Interviewer: The target is endoribonuclease YbeY from Bacillota: MLIVAYDNRSDIEIEDTALEEIEDAMMRTLLHQEVEIECEISFSFVSPDEIKELNAEYRKKDTVTDVLSFPMHEDFCKNKKAIICDNPYLPLLLGDIVICTRQAEIQAKEYGNTFTRELSYLSVHSVLHLLGYDHMEEADKLLMRSIEKEIMNDD

The starting minibinder is: MTEEEREELEEEMRKQLRKLKRKLEEHGGPFNAEPRQRARRFVENFAEHHGLEVDVEEMLDEVFN

Computed backbone of the complex, before any changes:
Amino acid sequence: MLIVAYDNRSDIEIEDTALEEIEDAMMRTLLHQEVEIECEISFSFVSPDEIKELNAEYRKKDTVTDVLSFPMHEDFCKNKKAIICDNPYLPLLLGDIVICTRQAEIQAKEYGNTFTRELSYLSVHSVLHLLGYDHMEEADKLLMRSIEKEIMNDD
Amino acid sequence: MTEEEREELEEEMRKQLRKLKRKLEEHGGPFNAEPRQRARRFVENFAEHHGLEVDVEEMLDEVFN
Repeated sequence: MLIVAYDNRSDIEIEDTALEEIEDAMMRTLLHQEVEIECEISFSFVSPDEIKELNAEYRKKDTVTDVLSFPMHEDFCKNKKAIICDNPYLPLLLGDIVICTRQAEIQAKEYGNTFTRELSYLSVHSVLHLLGYDHMEEADKLLMRSIEKEIMNDD
Repeated sequence: MTEEEREELEEEMRKQLRKLKRKLEEHGGPFNAEPRQRARRFVENFAEHHGLEVDVEEMLDEVFN
């Protein structure tokens, strides 16, 4: 089971059906990665100004971006079993996901996706980051993209 | 439950609570997990699971203060 603490601080309303679809896509990502325990994610929708501020503060980039991810467990991929088994008394907190709704809307139009499908892609991408994936190398990029396609093709 | 068993459980709880506190305080994200609130949930769940009577706020004060 996945617990998502949503906080919509943007000026774009997100329909309940969209939130359900996003949450389902994130759950499928966790299952794909064999994370079958109860997890928790902090998930915020923010304005361009707010994500620019976060990007500057946490990434030293003074620019708008579509998504920022803040993993609780940077070494998750290498220590998965130990992290999953560490505390049976709480849901496993994976970290924070922050999406700029206006930027996601722009990208949806550019890619020919619905807004909800674009949010789902960004969310799946972000969960992989919370699980310790990165794309510093081309091979890592290809791996993440193949996983994302597999999960999203079941939509 | 014997007094020895109670003492062993409380020490295990403190150990896990200190570990949890450290991990939550080291998280560098913008929407922190609220360490004390999450730790309270841990103490409550641990105590319930083991049938342990504990003063939750006193335990939290011991570790967080």

Designer: Every structure and outcome here comes from comparing computed models, not from measurement.

Interviewer: What does tyrosine in place of the binder's Phe42 do?

Designer: The mutant ranks far worse. Phe42 rests against the target's Asn87, Tyr89 and Leu90, and with tyrosine the binder cannot be placed reliably. That loop may have no room for a hydroxyl.

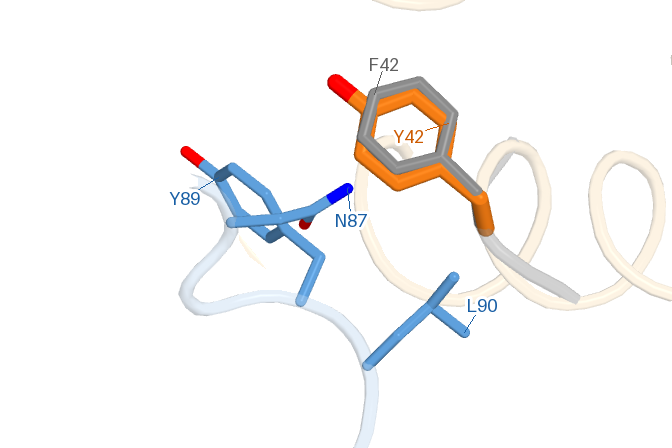
Tyrosine (orange) in place of Phe42 (gray), laid onto the parent's pose, with target Asn87, Tyr89 and Leu90 in blue. Only one of the repeated predictions is pictured each time, with dashes for its possible hydrogen bonds; the text goes by what most predictions agree on, which may be fewer bonds.

Interviewer: And phenylalanine in place of His50?

Designer: Predicted affinity is much lower, and the binding mode becomes uncertain. His50 touches the target's Tyr89 and hydrogen-bonds to it. Phenylalanine offers a ring but cannot make that bond, which may explain the loss.

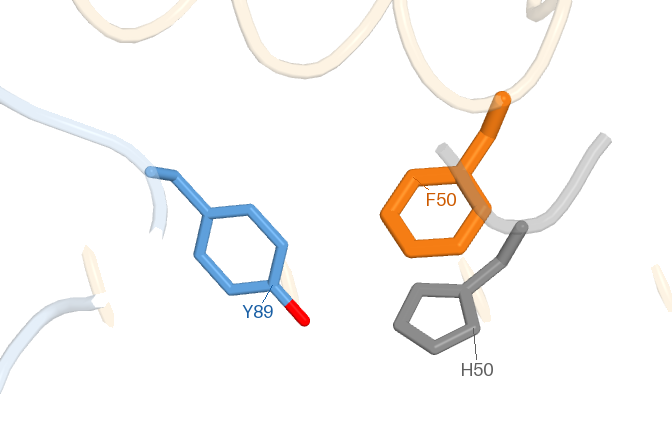
Phenylalanine in place of His50, with target Tyr89.

Interviewer: What about tyrosine in place of His27, in the binder's loop?

Designer: It is computed to be favorable, and this mutant becomes the parent. Histidine already touches the target's Phe70 and Met72 and hydrogen-bonds to Asp96. Tyrosine keeps all that, adding contact with Gly95 and Asp96 and hydrogen bonds to the backbone of Phe70 and Asp96. Its longer reach probably brings the hydroxyl to those strands.

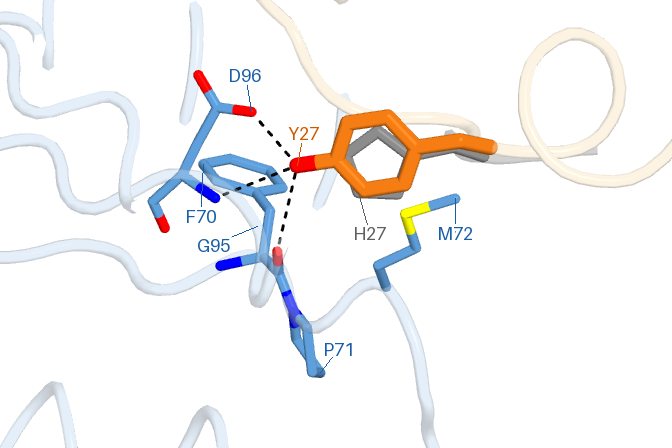
Tyrosine in place of His27, with target Phe70, Met72, Gly95 and Asp96.

Interviewer: In the same loop, lysine in place of Pro30?

Designer: That ranks far worse. Proline lies against the target's Tyr58, Phe70 and Asp96, whereas lysine loses Asp96 despite their opposite charges. The compact, rigid ring may help shape the loop.

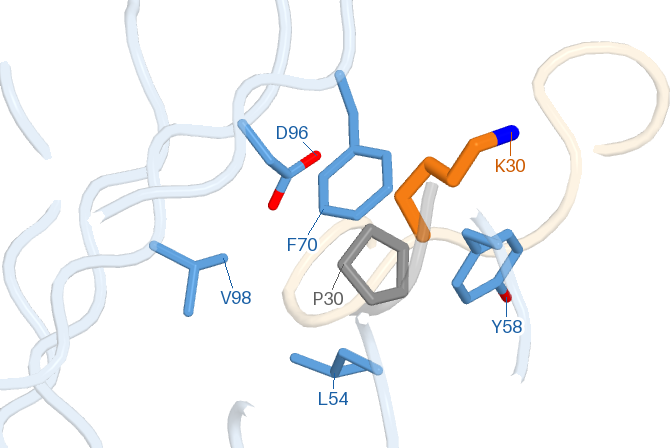
Lysine in place of Pro30, with target Tyr58, Phe70 and Asp96.

Interviewer: Suppose arginine in place of Lys19 comes with aspartate in place of Phe42.

Designer: The mutant is predicted to bind much more weakly. Arginine touches the target's Asp86 without lysine's salt bridge, and aspartate trades the ring's contacts for a spot near the target's Glu40, also negative. The binder shifts, its first helix gaining contact with target Tyr89 while its Asn45 and His49 let go. Repulsion plausibly contributes, but neither mutation is isolated.

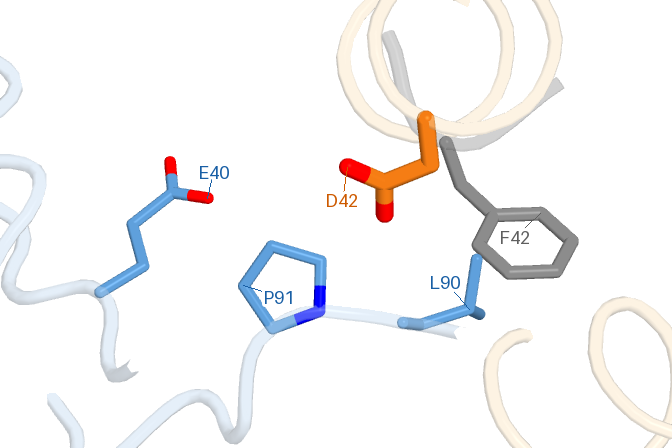
Aspartate in place of Phe42, the parent laid onto the new pose, with target Glu40, Leu90 and Pro91.

Interviewer: How does methionine in place of Asn45, on the second helix, fare?

Designer: It is computed to be strongly unfavorable. Asparagine hydrogen-bonds to the backbone of the target's Tyr89. Methionine cannot donate that bond and meets target Pro91 instead, while the binder's His50 also loses its bond to Tyr89. The small amide seems to hold this region in register.

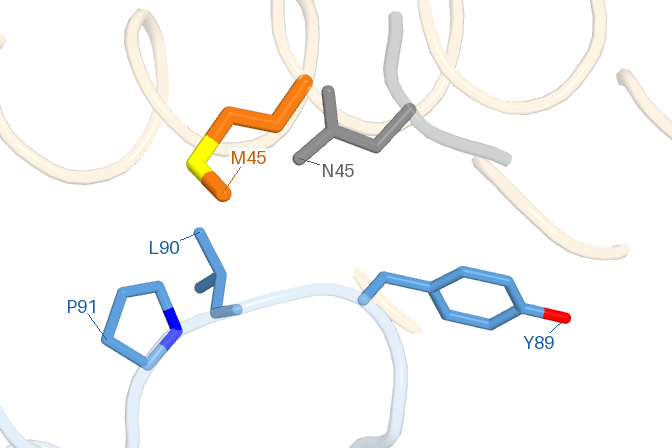
Methionine in place of Asn45, with target Tyr89, Leu90 and Pro91.

Interviewer: Next door, tryptophan in place of Phe46?

Designer: Predicted affinity is far lower. Either ring touches the target's Tyr89, but with tryptophan the binder's Asn45 no longer nestles against it and His50 loses its hydrogen bond. The bulkier ring may crowd these neighbors, and new contacts at the binder's Phe31 do not compensate.

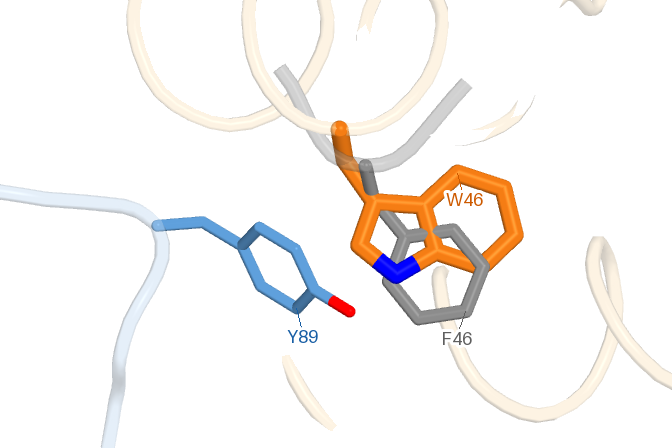
Tryptophan in place of Phe46, with target Tyr89.

Interviewer: What of histidine in place of Tyr27, plus glycine in place of Ala33?

Designer: The pair ranks worse. Histidine gives up the backbone hydrogen bonds to the target's Phe70 and Asp96, while position 33 has no lasting contact either way. Undoing the earlier gain is the likely cause, though glycine could also loosen the loop.

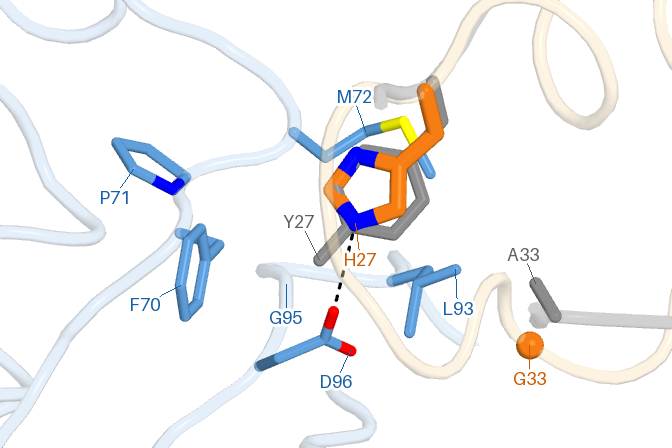
Histidine in place of Tyr27 and glycine in place of Ala33, with target Phe70, Met72 and Asp96.

Interviewer: And alanine in place of Phe31?

Designer: It is predicted to bind more weakly. The ring leans on the target's Ser44, whereas alanine only grazes Asp96. A methyl group is probably too small to cover this surface.

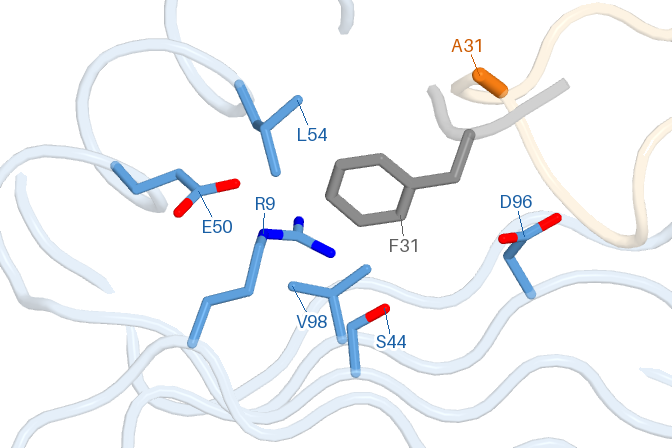
Alanine in place of Phe31, with target Arg9, Ser44 and Asp96.

Interviewer: What happens with leucine in place of both Phe31 and Phe46?

Designer: The mutant ranks far worse. The parent's rings meet the target's Ser44 and Tyr89, respectively, but the leucines yield no dependable complex. Flat aromatic faces may matter at either position or both.

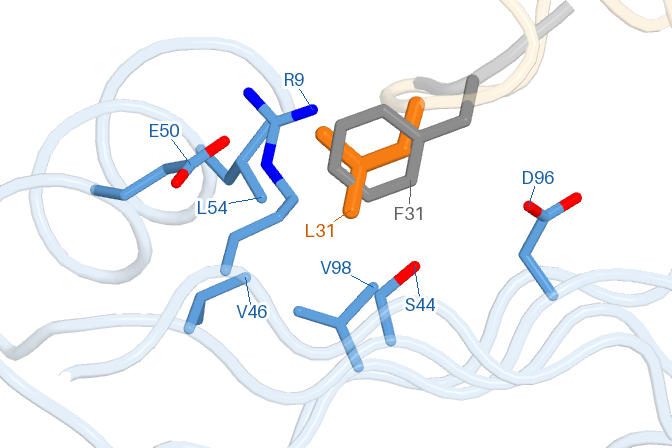
Leucine in place of Phe31, with target Arg9, Ser44 and Val98.

Interviewer: Take methionine in place of Gln16, with tyrosine in place of His49.

Designer: This mutant is predicted to bind more tightly and becomes the parent. On the first helix, glutamine only brushes the target's Asn87 and Tyr89, while methionine settles against both. Tyrosine keeps histidine's contact with Tyr89. Fuller nonpolar cover of that target loop may be the reason, but the credit cannot be divided.

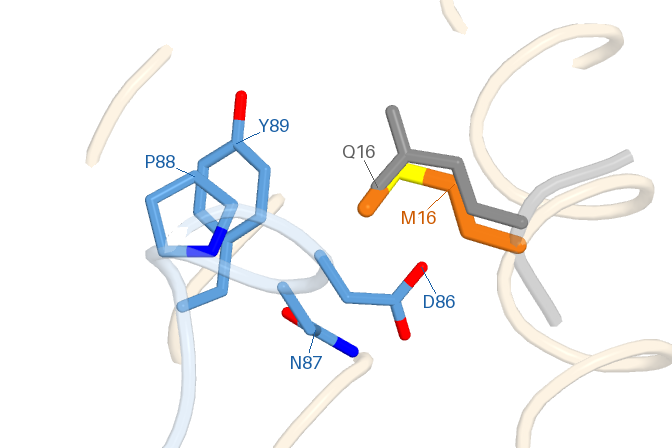
Methionine in place of Gln16, with target Asn87 and Tyr89.

Interviewer: How about arginine in place of Gln37?

Designer: It is computed to be unfavorable. Glutamine has no stable partner, arginine merely skims the target's Glu40, and the binder's Arg41 gains contact with target Leu90. These contacts do not explain the loss.

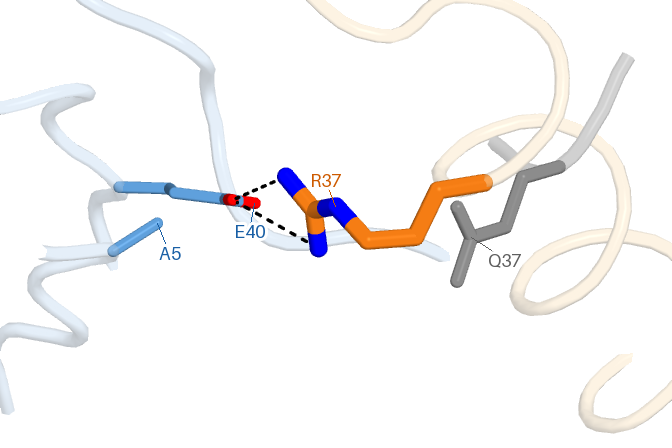
Arginine in place of Gln37, with target Ala5 and Glu40.

Interviewer: And asparagine in place of His50?

Designer: Predicted affinity is about unchanged, so the parent keeps histidine. Asparagine loses the ring's contact with the target's Tyr89 but preserves the hydrogen bond. Together with the phenylalanine mutant, this suggests that the bond matters more than the ring.

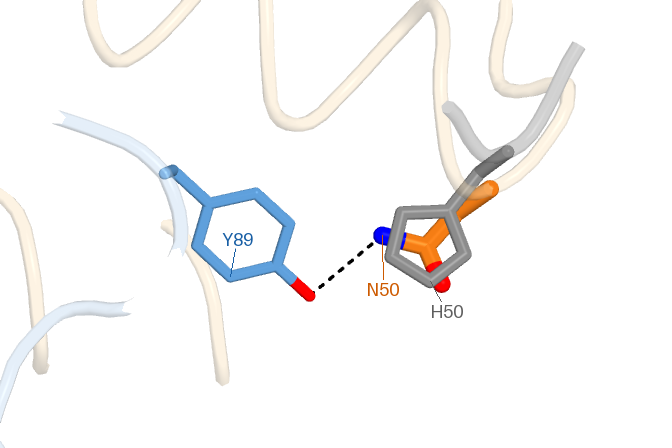
Asparagine in place of His50, with target Tyr89.

Interviewer: What does tyrosine in place of Phe42 do in the current parent?

Designer: Again it ranks far worse. This time tyrosine is modelled against the same target residues as phenylalanine, Asn87, Tyr89 and Leu90, so the contacts give no explanation. Burying a hydroxyl without a partner is one possible cost.

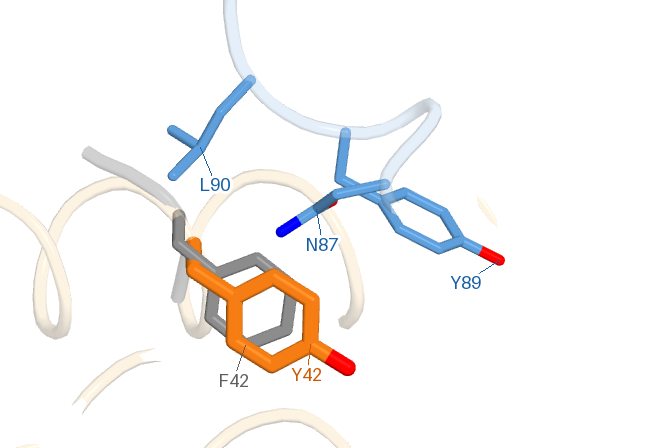
Tyrosine in place of Phe42, with target Asn87, Tyr89 and Leu90.

Interviewer: On the first helix, isoleucine in place of Lys23?

Designer: Predicted affinity is lower. Lysine forms a salt bridge with the target's Asp86, while isoleucine hardly reaches target Met72. The binder's loop contacts also rearrange, but the missing charge pair is the simplest explanation.

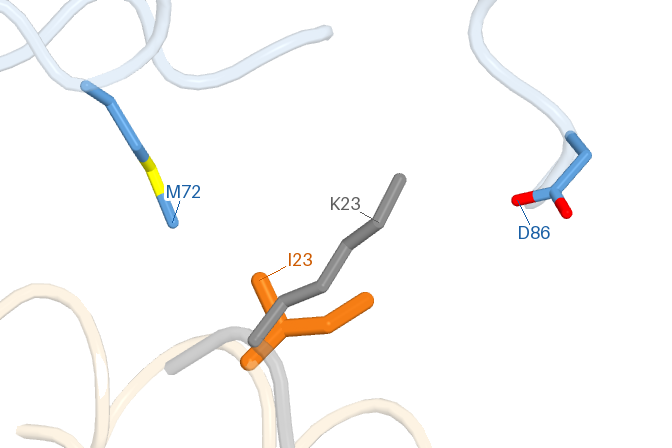
Isoleucine in place of Lys23, with target Met72 and Asp86.

Interviewer: In the loop, proline in place of Asn32?

Designer: It ranks better and is carried forward. Neither residue steadily touches the target, but the binder's Gly29 gains a backbone hydrogen bond to target Tyr58, and Phe31 leaves target Val98. Proline may stiffen the loop in a useful shape. That bond also appears with isoleucine at 23, so it guarantees no gain.

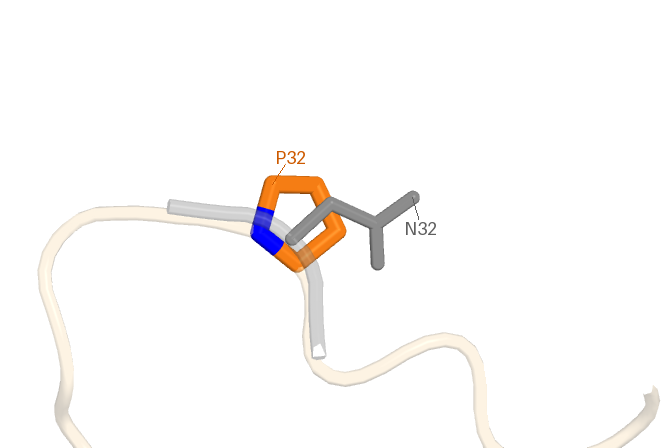
Proline in place of Asn32, with no target residue near enough to draw.

Interviewer: What about glutamine in place of Tyr27, with isoleucine in place of Arg41?

Designer: Together they are computed to be unfavorable. Glutamine keeps only the contact with the target's Met72, losing all of tyrosine's hydrogen bonds. Isoleucine meets target Leu90 more fully than arginine does. The losses at 27 probably dominate, though the two effects are not separated.

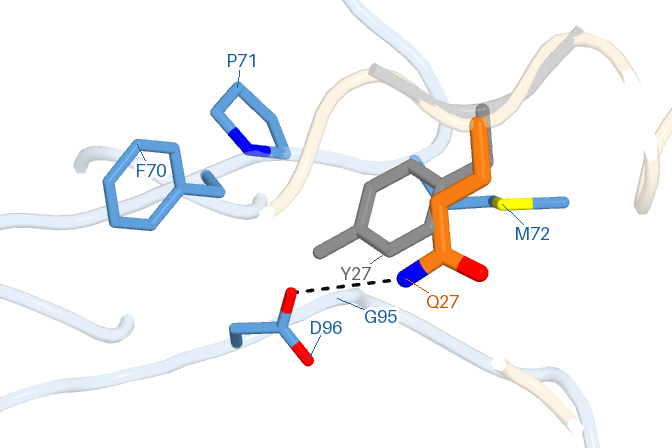
Glutamine in place of Tyr27, with target Phe70, Met72 and Asp96.

Interviewer: And asparagine in place of Phe42?

Designer: The mutant is predicted to bind much more weakly. Asparagine exchanges the ring's contacts for hydrogen bonds to the backbone of the target's Leu90 and Pro91, and the binder's Lys19 and His50 lose some packing. Every replacement here adds polarity, which suggests that the site prefers a nonpolar ring.

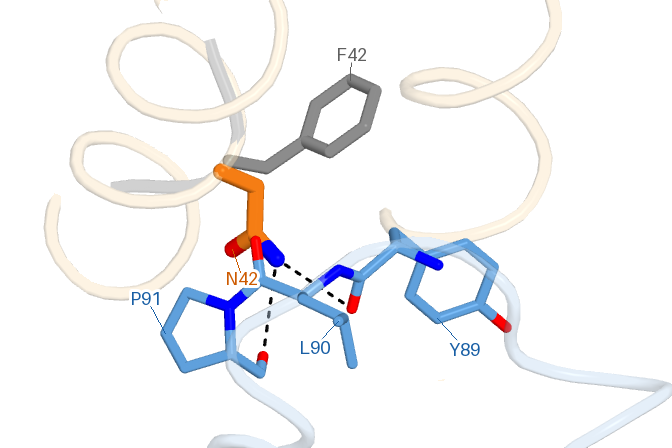
Asparagine in place of Phe42, the parent laid onto the new pose, with target Tyr89, Leu90 and Pro91.

Interviewer: Which design comes out best?

Designer: The one carrying Met16, Tyr27, Pro32 and Tyr49, which ranks far better than the start and has a confidently predicted interface: MTEEEREELEEEMRKMLRKLKRKLEEYGGPFPAEPRQRARRFVENFAEYHGLEVDVEEMLDEVFN

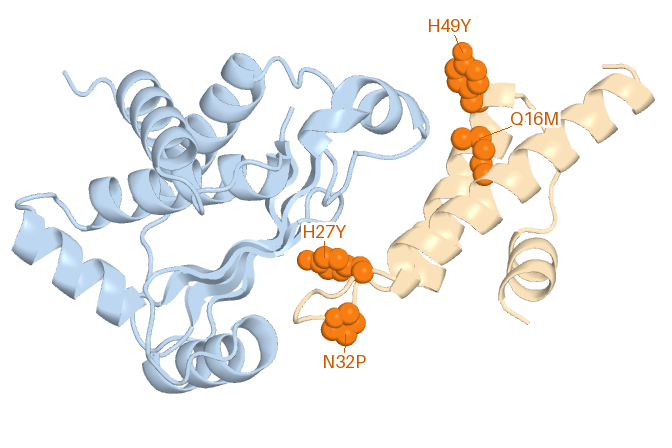
The final complex, with the target pale blue, the binder pale orange and side chains that differ from the start as orange spheres.

Interviewer: So what does this target want from a binder?

Designer: The predictions favor holding two patches. Around the target's Tyr89 loop, the binder does best with phenylalanine at 42 and 46, asparagine at 45, a hydrogen-bonding side chain at 50, and Met16 together with Tyr49. Its Lys19 and Lys23 pair with target Asp86, and its Arg38 with target Glu40.

At the target's Phe70 and Asp96 strands, they favor a binder loop with tyrosine at 27 to reach the backbone, phenylalanine at 31, and prolines at 30 and 32. They argue against polar groups at 42, extra bulk at 46, a small side chain at 31, and nonpolar replacements at 23, 45 or 50.